The target is a Tudor domain-containing protein from Bacillales.

Target sequence: MRTVFLHLHDSGQANWNNVYFDFERIPVVGEYVGIKSDGDWYKVEMVVHTPFSKGMCAEVYAVKVDSQKEVKKKLDTAKSGVSFQ

Starting antibody Fv, with heavy (HC) and light (LC) chains each numbered sequentially: VH: DVQLQESGPSLVKPSQTLSLTCSVTGDSVTNDHWSWIRKFPGNRLEYMGYVSYRGNAKYNPSLKSRISITRDTSKNQYYLDLNSVTTEDTATYYCANLLENYWGQGTLVTVSA VL: DIVLTQSPATLSVTPGNSVSLSCRASQSVYRNLHWYQQKSHESPRLLIKYASRRESGIPSRFRGRGRGTRFRLSINSVETEDFGMYFCQQHYNPLATFGGGTKLEIK

This is the structural model for those sequences.
Amino acid sequence: MRTVFLHLHDSGQANWNNVYFDFERIPVVGEYVGIKSDGDWYKVEMVVHTPFSKGMCAEVYAVKVDSQKEVKKKLDTAKSGVSFQ
Amino acid sequence: DVQLQESGPSLVKPSQTLSLTCSVTGDSVTNDHWSWIRKFPGNRLEYMGYVSYRGNAKYNPSLKSRISITRDTSKNQYYLDLNSVTTEDTATYYCANLLENYWGQGTLVTVSA
Amino acid sequence: DIVLTQSPATLSVTPGNSVSLSCRASQSVYRNLHWYQQKSHESPRLLIKYASRRESGIPSRFRGRGRGTRFRLSINSVETEDFGMYFCQQHYNPLATFGGGTKLEIK
């Protein structure tokens, strides 16, 4: 388990919720994190690795997204990206 | 290894500012978040606040604007200033790094006329 | 503010018996709940981190469990060296908070 300092916010707002959370690995940019099963998803925008700290391994910045819209967008993008060849 | 040592006065008069220093050896104050915590005579612990590795501070709301936590990276020290103290601020004060589990030995500060 | 409520305030036990201490959080702290022991004239000693992970060098008679808002610390077969104060502490919020403590004393 790796301790991450997680910074969550709403789009276009400076309403950061800053929390420590354990992950099996550091989330990467473009992934989604959810900290509770019935809660919002947050899309990772930035990862700052903190190798100088022994207590945490990274800071992760993520923005709230609508999970259903994100899933639909990903599926639609995959279909539209199909090559004719 | 890493050692934290509190220093400062053991007696402060009411209405004055309590000022403490934490000297850190074996690690840099720029490497993590560094905290002040106090224990009251009734054995209650209170988290006072921290200064981040970037130099920004966050404080317990119950201390409002009375508290200031700062650091001096060239001396590898960080500081507590608590303004307008009363006898209710009598406590043992600890510097600590909770993420890495480092604690100072603690220093008793008595606020008395 | 995340408030941690510990119970009981005092727990009297004969060495060799087992005890369980409770900590309740005012909101979910997930697993980011830690247990400390503090003896007279000493700094707090970390026993359990993240609800259930014993810190290095902590005897196996100390066991933690729970998640969310309800947590317990168990001490099987209490030894004379175990008497003192026990605190839970959340660090989900970067401004940590401590519980009011449980005093473990000899019966």

All structures here are computed rather than measured, so every effect on binding is a prediction.

For LC Y92I, the mutation in round 1, predicted binding to the target is lower than for the starting design. In CDR-L3, Tyr92 packs against target Val19 and Phe21 and forms a backbone-to-backbone hydrogen bond with target Tyr20. Isoleucine keeps all of these, so the contacts alone do not explain the loss. A flat aromatic ring may cover this hydrophobic patch better than a shorter, branched side chain. Tyr92 is retained.

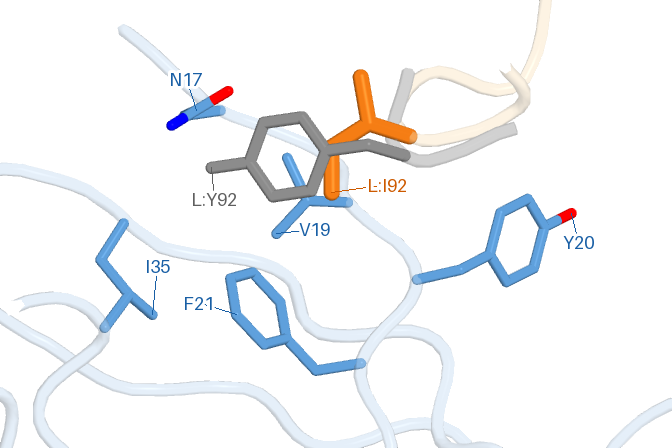
LC Y92I with target Asn17, Val19, Tyr20, Phe21 and Ile35, showing the old side chain in gray, the new one in orange and target residues in blue. In every panel, a dashed line is a polar contact in that particular model; the description keeps to bonds found in a majority of the models.

Round 2 combines HC N101G, LC H91N and LC P94E, and the predicted effect is enhanced binding. HC position 101, in CDR-H3, has no stable target contact before or after, and LC Asn91, in CDR-L3, lies against target Tyr20 as the histidine did. The clearest change is at LC position 94 in the same loop. Proline rests only on target Phe5, whereas glutamate keeps that contact, packs against target Asn18 and hydrogen-bonds to it through both backbone and side chain.

Elsewhere, HC Tyr53 gains contact with target Thr50, and LC Tyr30 gains a hydrogen bond to the backbone of target Ile35. HC Arg54 loses its salt bridge with target Glu59, and HC Glu100 its bond to the backbone of target Lys54. This round cannot apportion the gain among the three mutations. All are carried forward in the new parent, the best design so far.

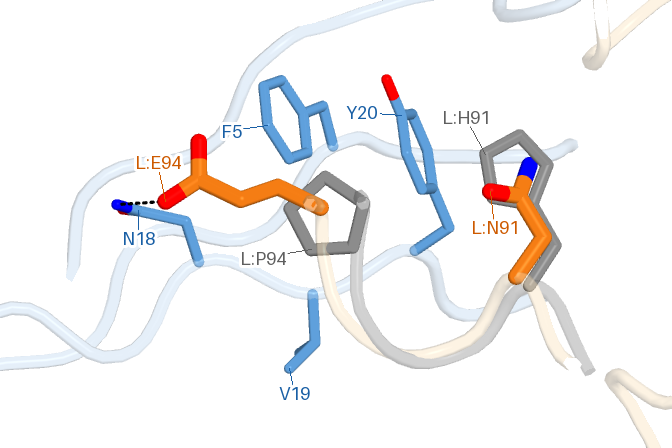
LC P94E and LC H91N with target Phe5, Asn18, Val19 and Tyr20.

In round 3, grafting HC K58R onto the parent leaves its predicted grip on the target about the same. Lysine and arginine at this CDR-H2 position both only graze target Asn18. Exchanging one long, positive side chain for another at the rim of the interface appears to matter little, and Lys58 stays.

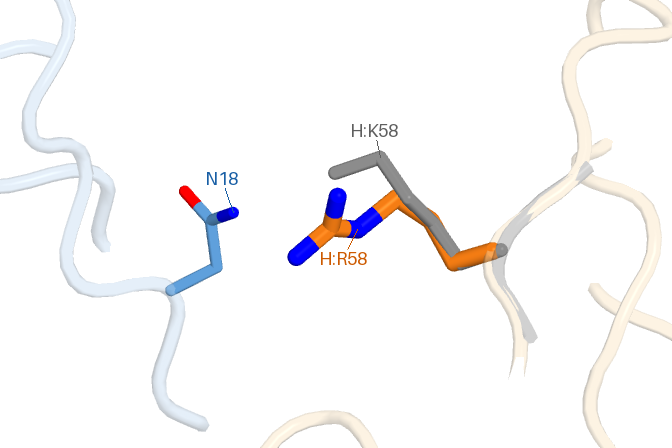
HC K58R with target Asn18.

According to the structural model, LC A96P in round 4 greatly decreases binding. Neither residue at this CDR-L3 position makes a stable target contact, but the effects spread. LC Tyr30 loses both its packing and its hydrogen bond with target Ile35, and LC Tyr50 loses its hydrogen bond to target Thr3, while HC Glu100 gains contact with target Gly55. Proline restricts the backbone and removes an amide hydrogen, so it may reshape the loop and shift how the light chain sits. The mutation is dropped.

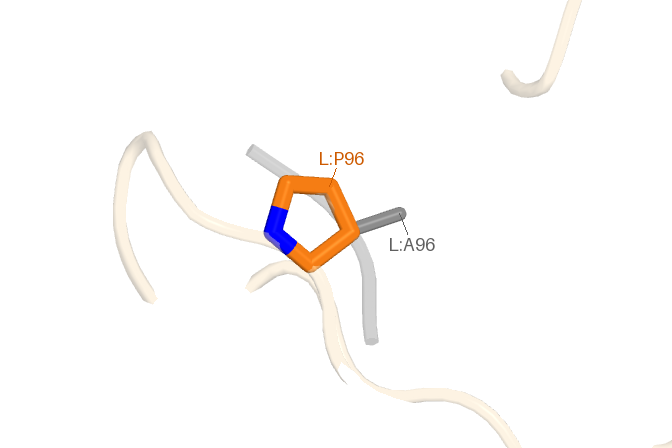
LC A96P, with no target residue near enough to be drawn.

The round 5 variant, LC Y50F, is predicted to bind far more loosely than the parent. In CDR-L2, Tyr50 hydrogen-bonds to target Thr3 and lies against target Asp22. Phenylalanine packs against both but cannot form the bond, and HC Glu100 again picks up target Gly55. The penalty could reflect the missing bond, or the cost of pressing a wholly nonpolar ring against two polar residues. The parent keeps Tyr50.

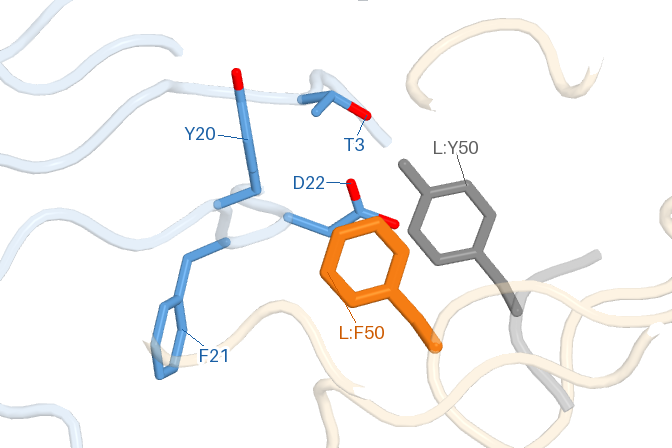
LC Y50F with target Thr3, Tyr20, Phe21 and Asp22.

For HC D32E in round 6, computed binding is higher. In the parent, this CDR-H1 aspartate only brushes the target loop formed by Ser53, Lys54 and Gly55. Glutamate packs against Ser53 and hydrogen-bonds both to it and to the Lys54 backbone. The charge is unchanged, so the benefit probably comes from the extra methylene, which brings the carboxylate within reach of the loop's donors. HC Glu100 also gains contact with target Gly55, while LC Tyr30 loses its bond to the target Ile35 backbone. This variant becomes the parent.

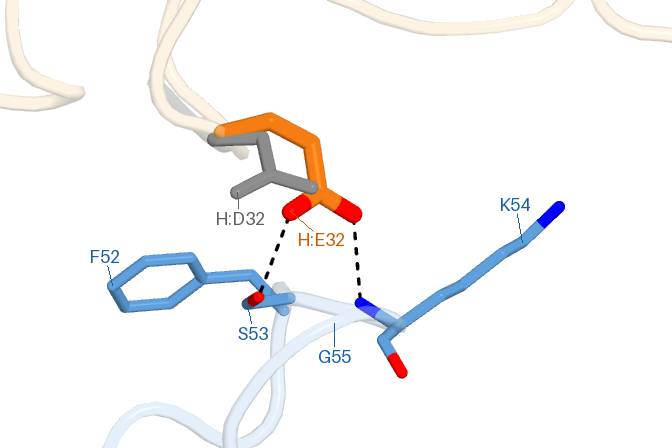
HC D32E with target Phe52, Ser53, Lys54 and Gly55.

Round 7 introduces HC Y50N, HC R54K and LC Y30E, and the prediction is sharply reduced binding. The two CDR-H2 mutations remove marginal contacts, those of Tyr50 with target Phe5 and of Arg54 with target Glu59 and Tyr61. In CDR-L1, Tyr30 packs against target Phe21 and Ile35, whereas glutamate keeps only Phe21. LC Glu94 also loses its backbone bond with target Asn18. A carboxylate is plausibly a poor replacement for a ring on a hydrophobic patch, but no single mutation can be blamed. None is kept.

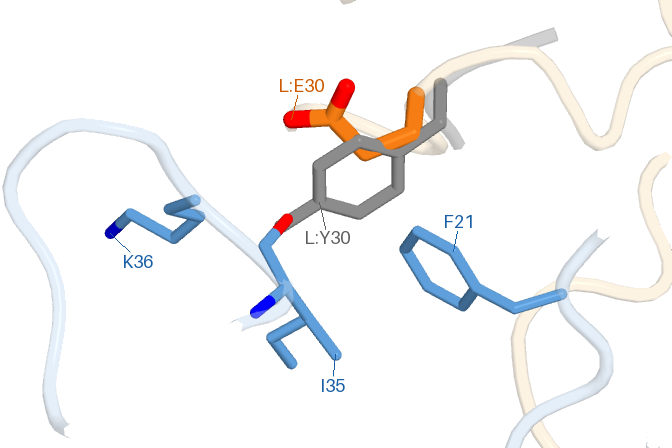
LC Y30E with target Phe21, Ile35 and Lys36.

Placing LC Y50L on the parent in round 8 leaves its modeled grip essentially unchanged. Leucine gives up the hydrogen bond to target Thr3 and makes only slight contact with target Asp22, while LC Tyr30 regains its bond to the target Ile35 backbone. The Thr3 bond is therefore apparently dispensable. Although the parent has changed since round 5, the two results suggest that a ring here needs its hydroxyl, whereas a smaller side chain can stand clear of the polar surface. Tyr50 remains.

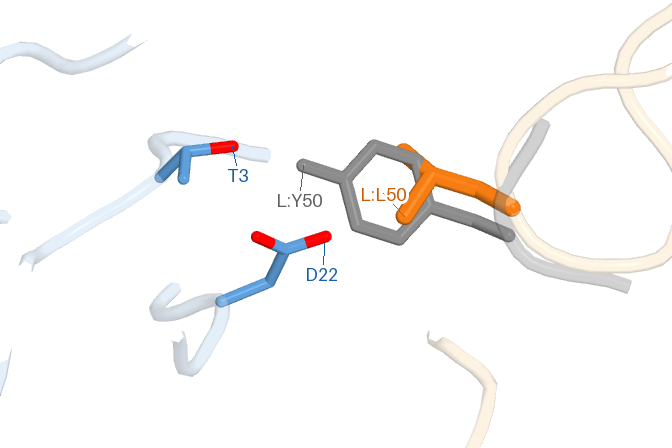
LC Y50L with target Thr3 and Asp22.

In the model for round 9, LC E94Q decreases binding substantially. Glutamine preserves the packing against target Phe5 and Asn18 and the backbone bond with Asn18, but the side-chain hydrogen bond disappears. A new contact between LC Tyr30 and target Lys36 does not compensate. Because the two side chains are nearly the same size, the result points to the carboxylate, a stronger hydrogen-bond acceptor than the amide. Glu94 is retained.

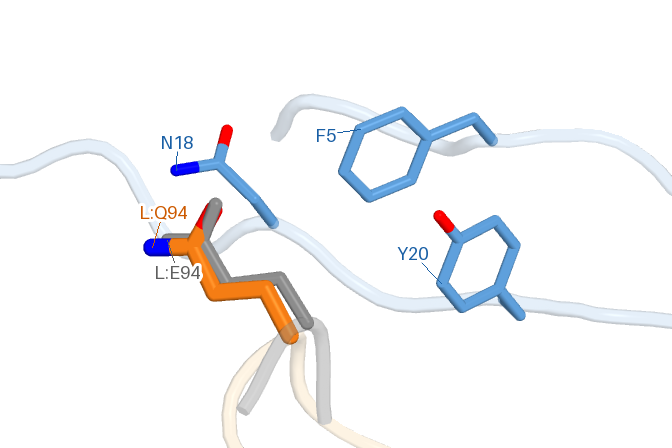
LC E94Q with target Phe5, Asn18 and Tyr20.

The round 10 variant, LC E94P, is expected to be a far looser binder than the parent. The restored proline rests on target Phe5 and Tyr20 but loses every contact with target Asn18, having neither a backbone NH nor a polar side chain to offer. This reversion isolates one of the round 2 mutations and supports Glu94 as a major contributor in the current parent, which is left unchanged.

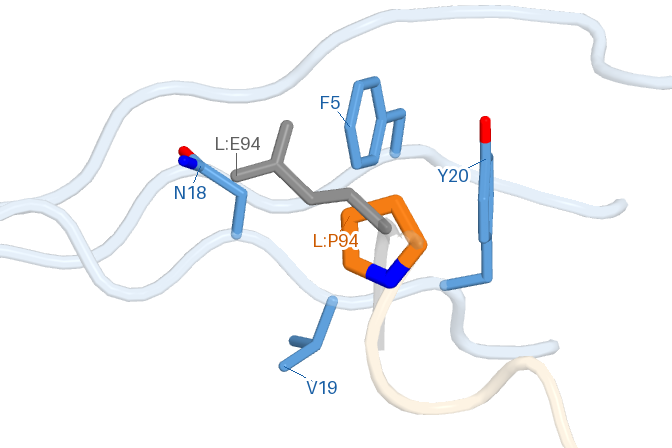
LC E94P with target Phe5, Asn18, Val19 and Tyr20.

For LC N93D in round 11, predicted binding is lower. Asn93, between Tyr92 and Glu94 in CDR-L3, lightly touches target Asn17, Asn18, Val19 and Tyr20, whereas aspartate grazes only Val19. No hydrogen bond to the target is lost, so the cause is uncertain. A second negative charge beside Glu94 may be costly to desolvate or may disturb the loop. Asn93 stays.

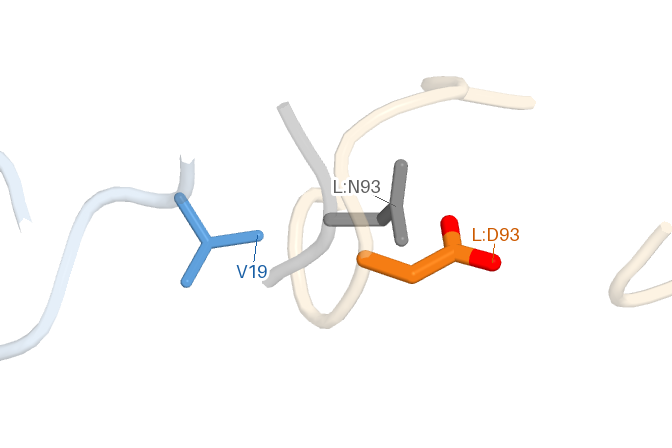
LC N93D with target Val19, the old binder superposed on the new pose.

Round 12 tests LC N91G, and the predicted result is enhanced binding. In this parent, Asn91 makes only glancing contact with target Tyr20, and glycine does the same, so the contacts do not account for the gain. Removing the side chain may relieve crowding or let CDR-L3 adopt a more favorable backbone conformation. Gly91 is carried forward in the new parent.

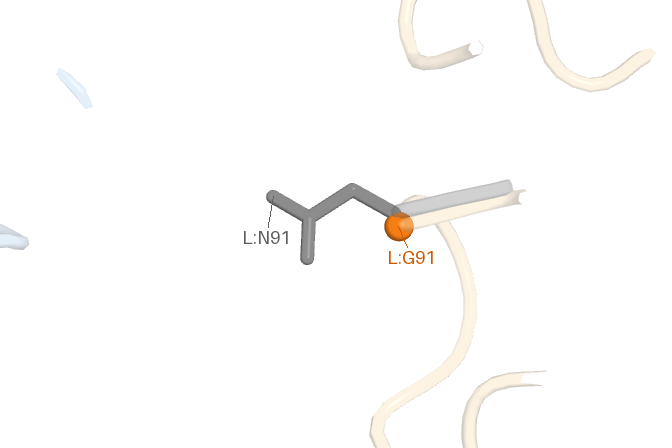
LC N91G, with no target residue close enough to be shown.

Adding HC K58R, HC E100R and HC G101A to the parent in round 13 leaves the predicted grip about level. Position 58 still grazes target Asn18, and position 101 remains without a stable contact. In CDR-H3, Glu100 packs against target Lys54 and hydrogen-bonds to the target Gly55 backbone. Arginine lies against both residues without that bond, while HC Glu32 gains a bond to the Gly55 backbone. This exchange may explain why the charge reversal is tolerated, although the mutations could also offset one another. None is adopted.

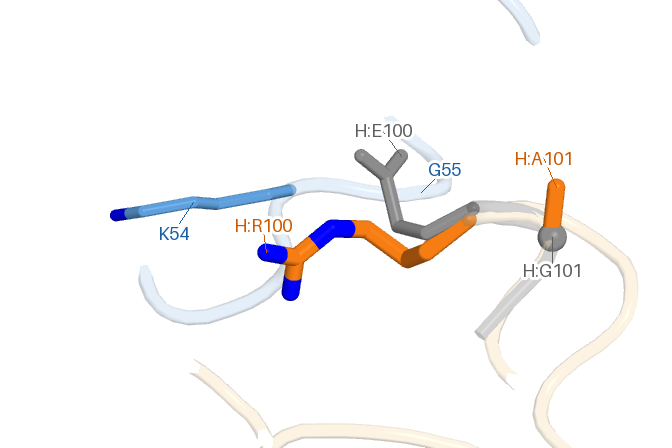
HC E100R and HC G101A with target Lys54 and Gly55.

According to the model, HC K58R alone in round 14 leaves binding largely unaffected. Arginine again only skims target Asn18, and a new contact between HC His33 and target Phe5 brings no evident benefit. The substitution is thus neutral on two different parents, and Lys58 is kept.

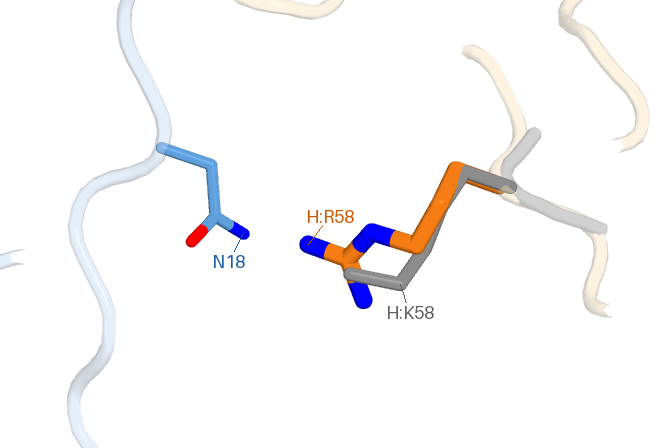
HC K58R alone, with target Asn18.

The round 15 variant, HC H33N, is predicted to be on par with the parent. In CDR-H1, His33 lightly touches target Phe5, Tyr20 and Met56, while asparagine forms a hydrogen bond to Tyr20. The new bond may simply balance the lost ring contacts and the cost of desolvating the amide. His33 is retained.

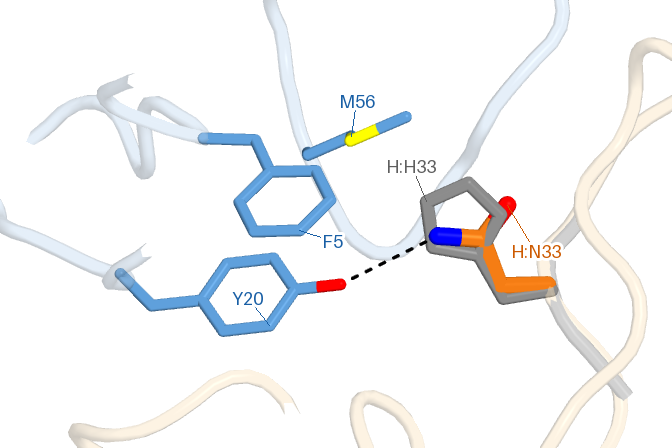
HC H33N with target Phe5, Tyr20 and Met56.

The best design overall is the round 12 variant, which differs from the start by HC D32E, HC N101G, LC H91G and LC P94E. It is predicted to bind far better than the starting design, and its interface is modeled with confidence.

Final design: VH: DVQLQESGPSLVKPSQTLSLTCSVTGDSVTNEHWSWIRKFPGNRLEYMGYVSYRGNAKYNPSLKSRISITRDTSKNQYYLDLNSVTTEDTATYYCANLLEGYWGQGTLVTVSA VL: DIVLTQSPATLSVTPGNSVSLSCRASQSVYRNLHWYQQKSHESPRLLIKYASRRESGIPSRFRGRGRGTRFRLSINSVETEDFGMYFCQQGYNELATFGGGTKLEIK

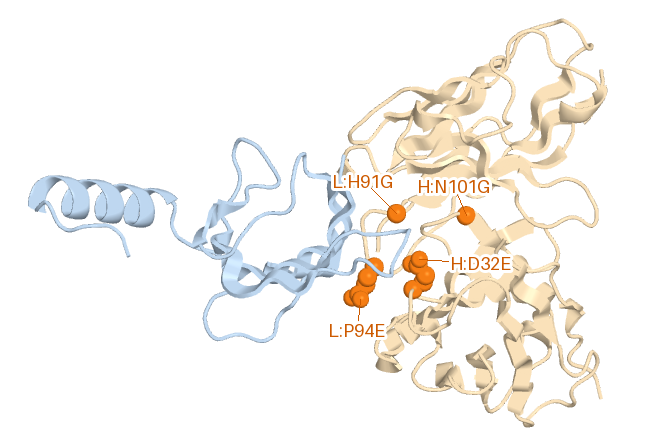
The final complex, with the target in pale blue, the binder in pale orange and side chains that differ from the start as orange spheres.

The predictions favor a binder that pairs aromatic packing with well-placed carboxylates. Along the target strand from Asn18 to Asp22, they favor glutamate at LC 94 to bond with Asn18 and tyrosine at LC 92 to cover Val19 and Phe21, with neutral asparagine at LC 93 and glycine at LC 91. LC Tyr30 covers target Phe21 and Ile35, though its role is not isolated. LC 50, facing target Thr3 and Asp22, accepts tyrosine or leucine. At the target loop from Ser53 to Gly55, HC 32 is better served by the reach of glutamate than by aspartate.

The remaining modeled contacts include four residues that are never varied: HC Asn31 on target Phe52, HC Tyr53 on target Thr50, Phe52, Met56 and Glu59, HC Leu99 on target Tyr20 and Gly55, and LC Asn32 on the target Tyr20 backbone. HC 33 and 58, and possibly HC 100, tolerate the changes tried. The predictions disfavor glutamine or proline at LC 94, proline at LC 96, phenylalanine at LC 50 and, less strongly, isoleucine at LC 92 and aspartate at LC 93.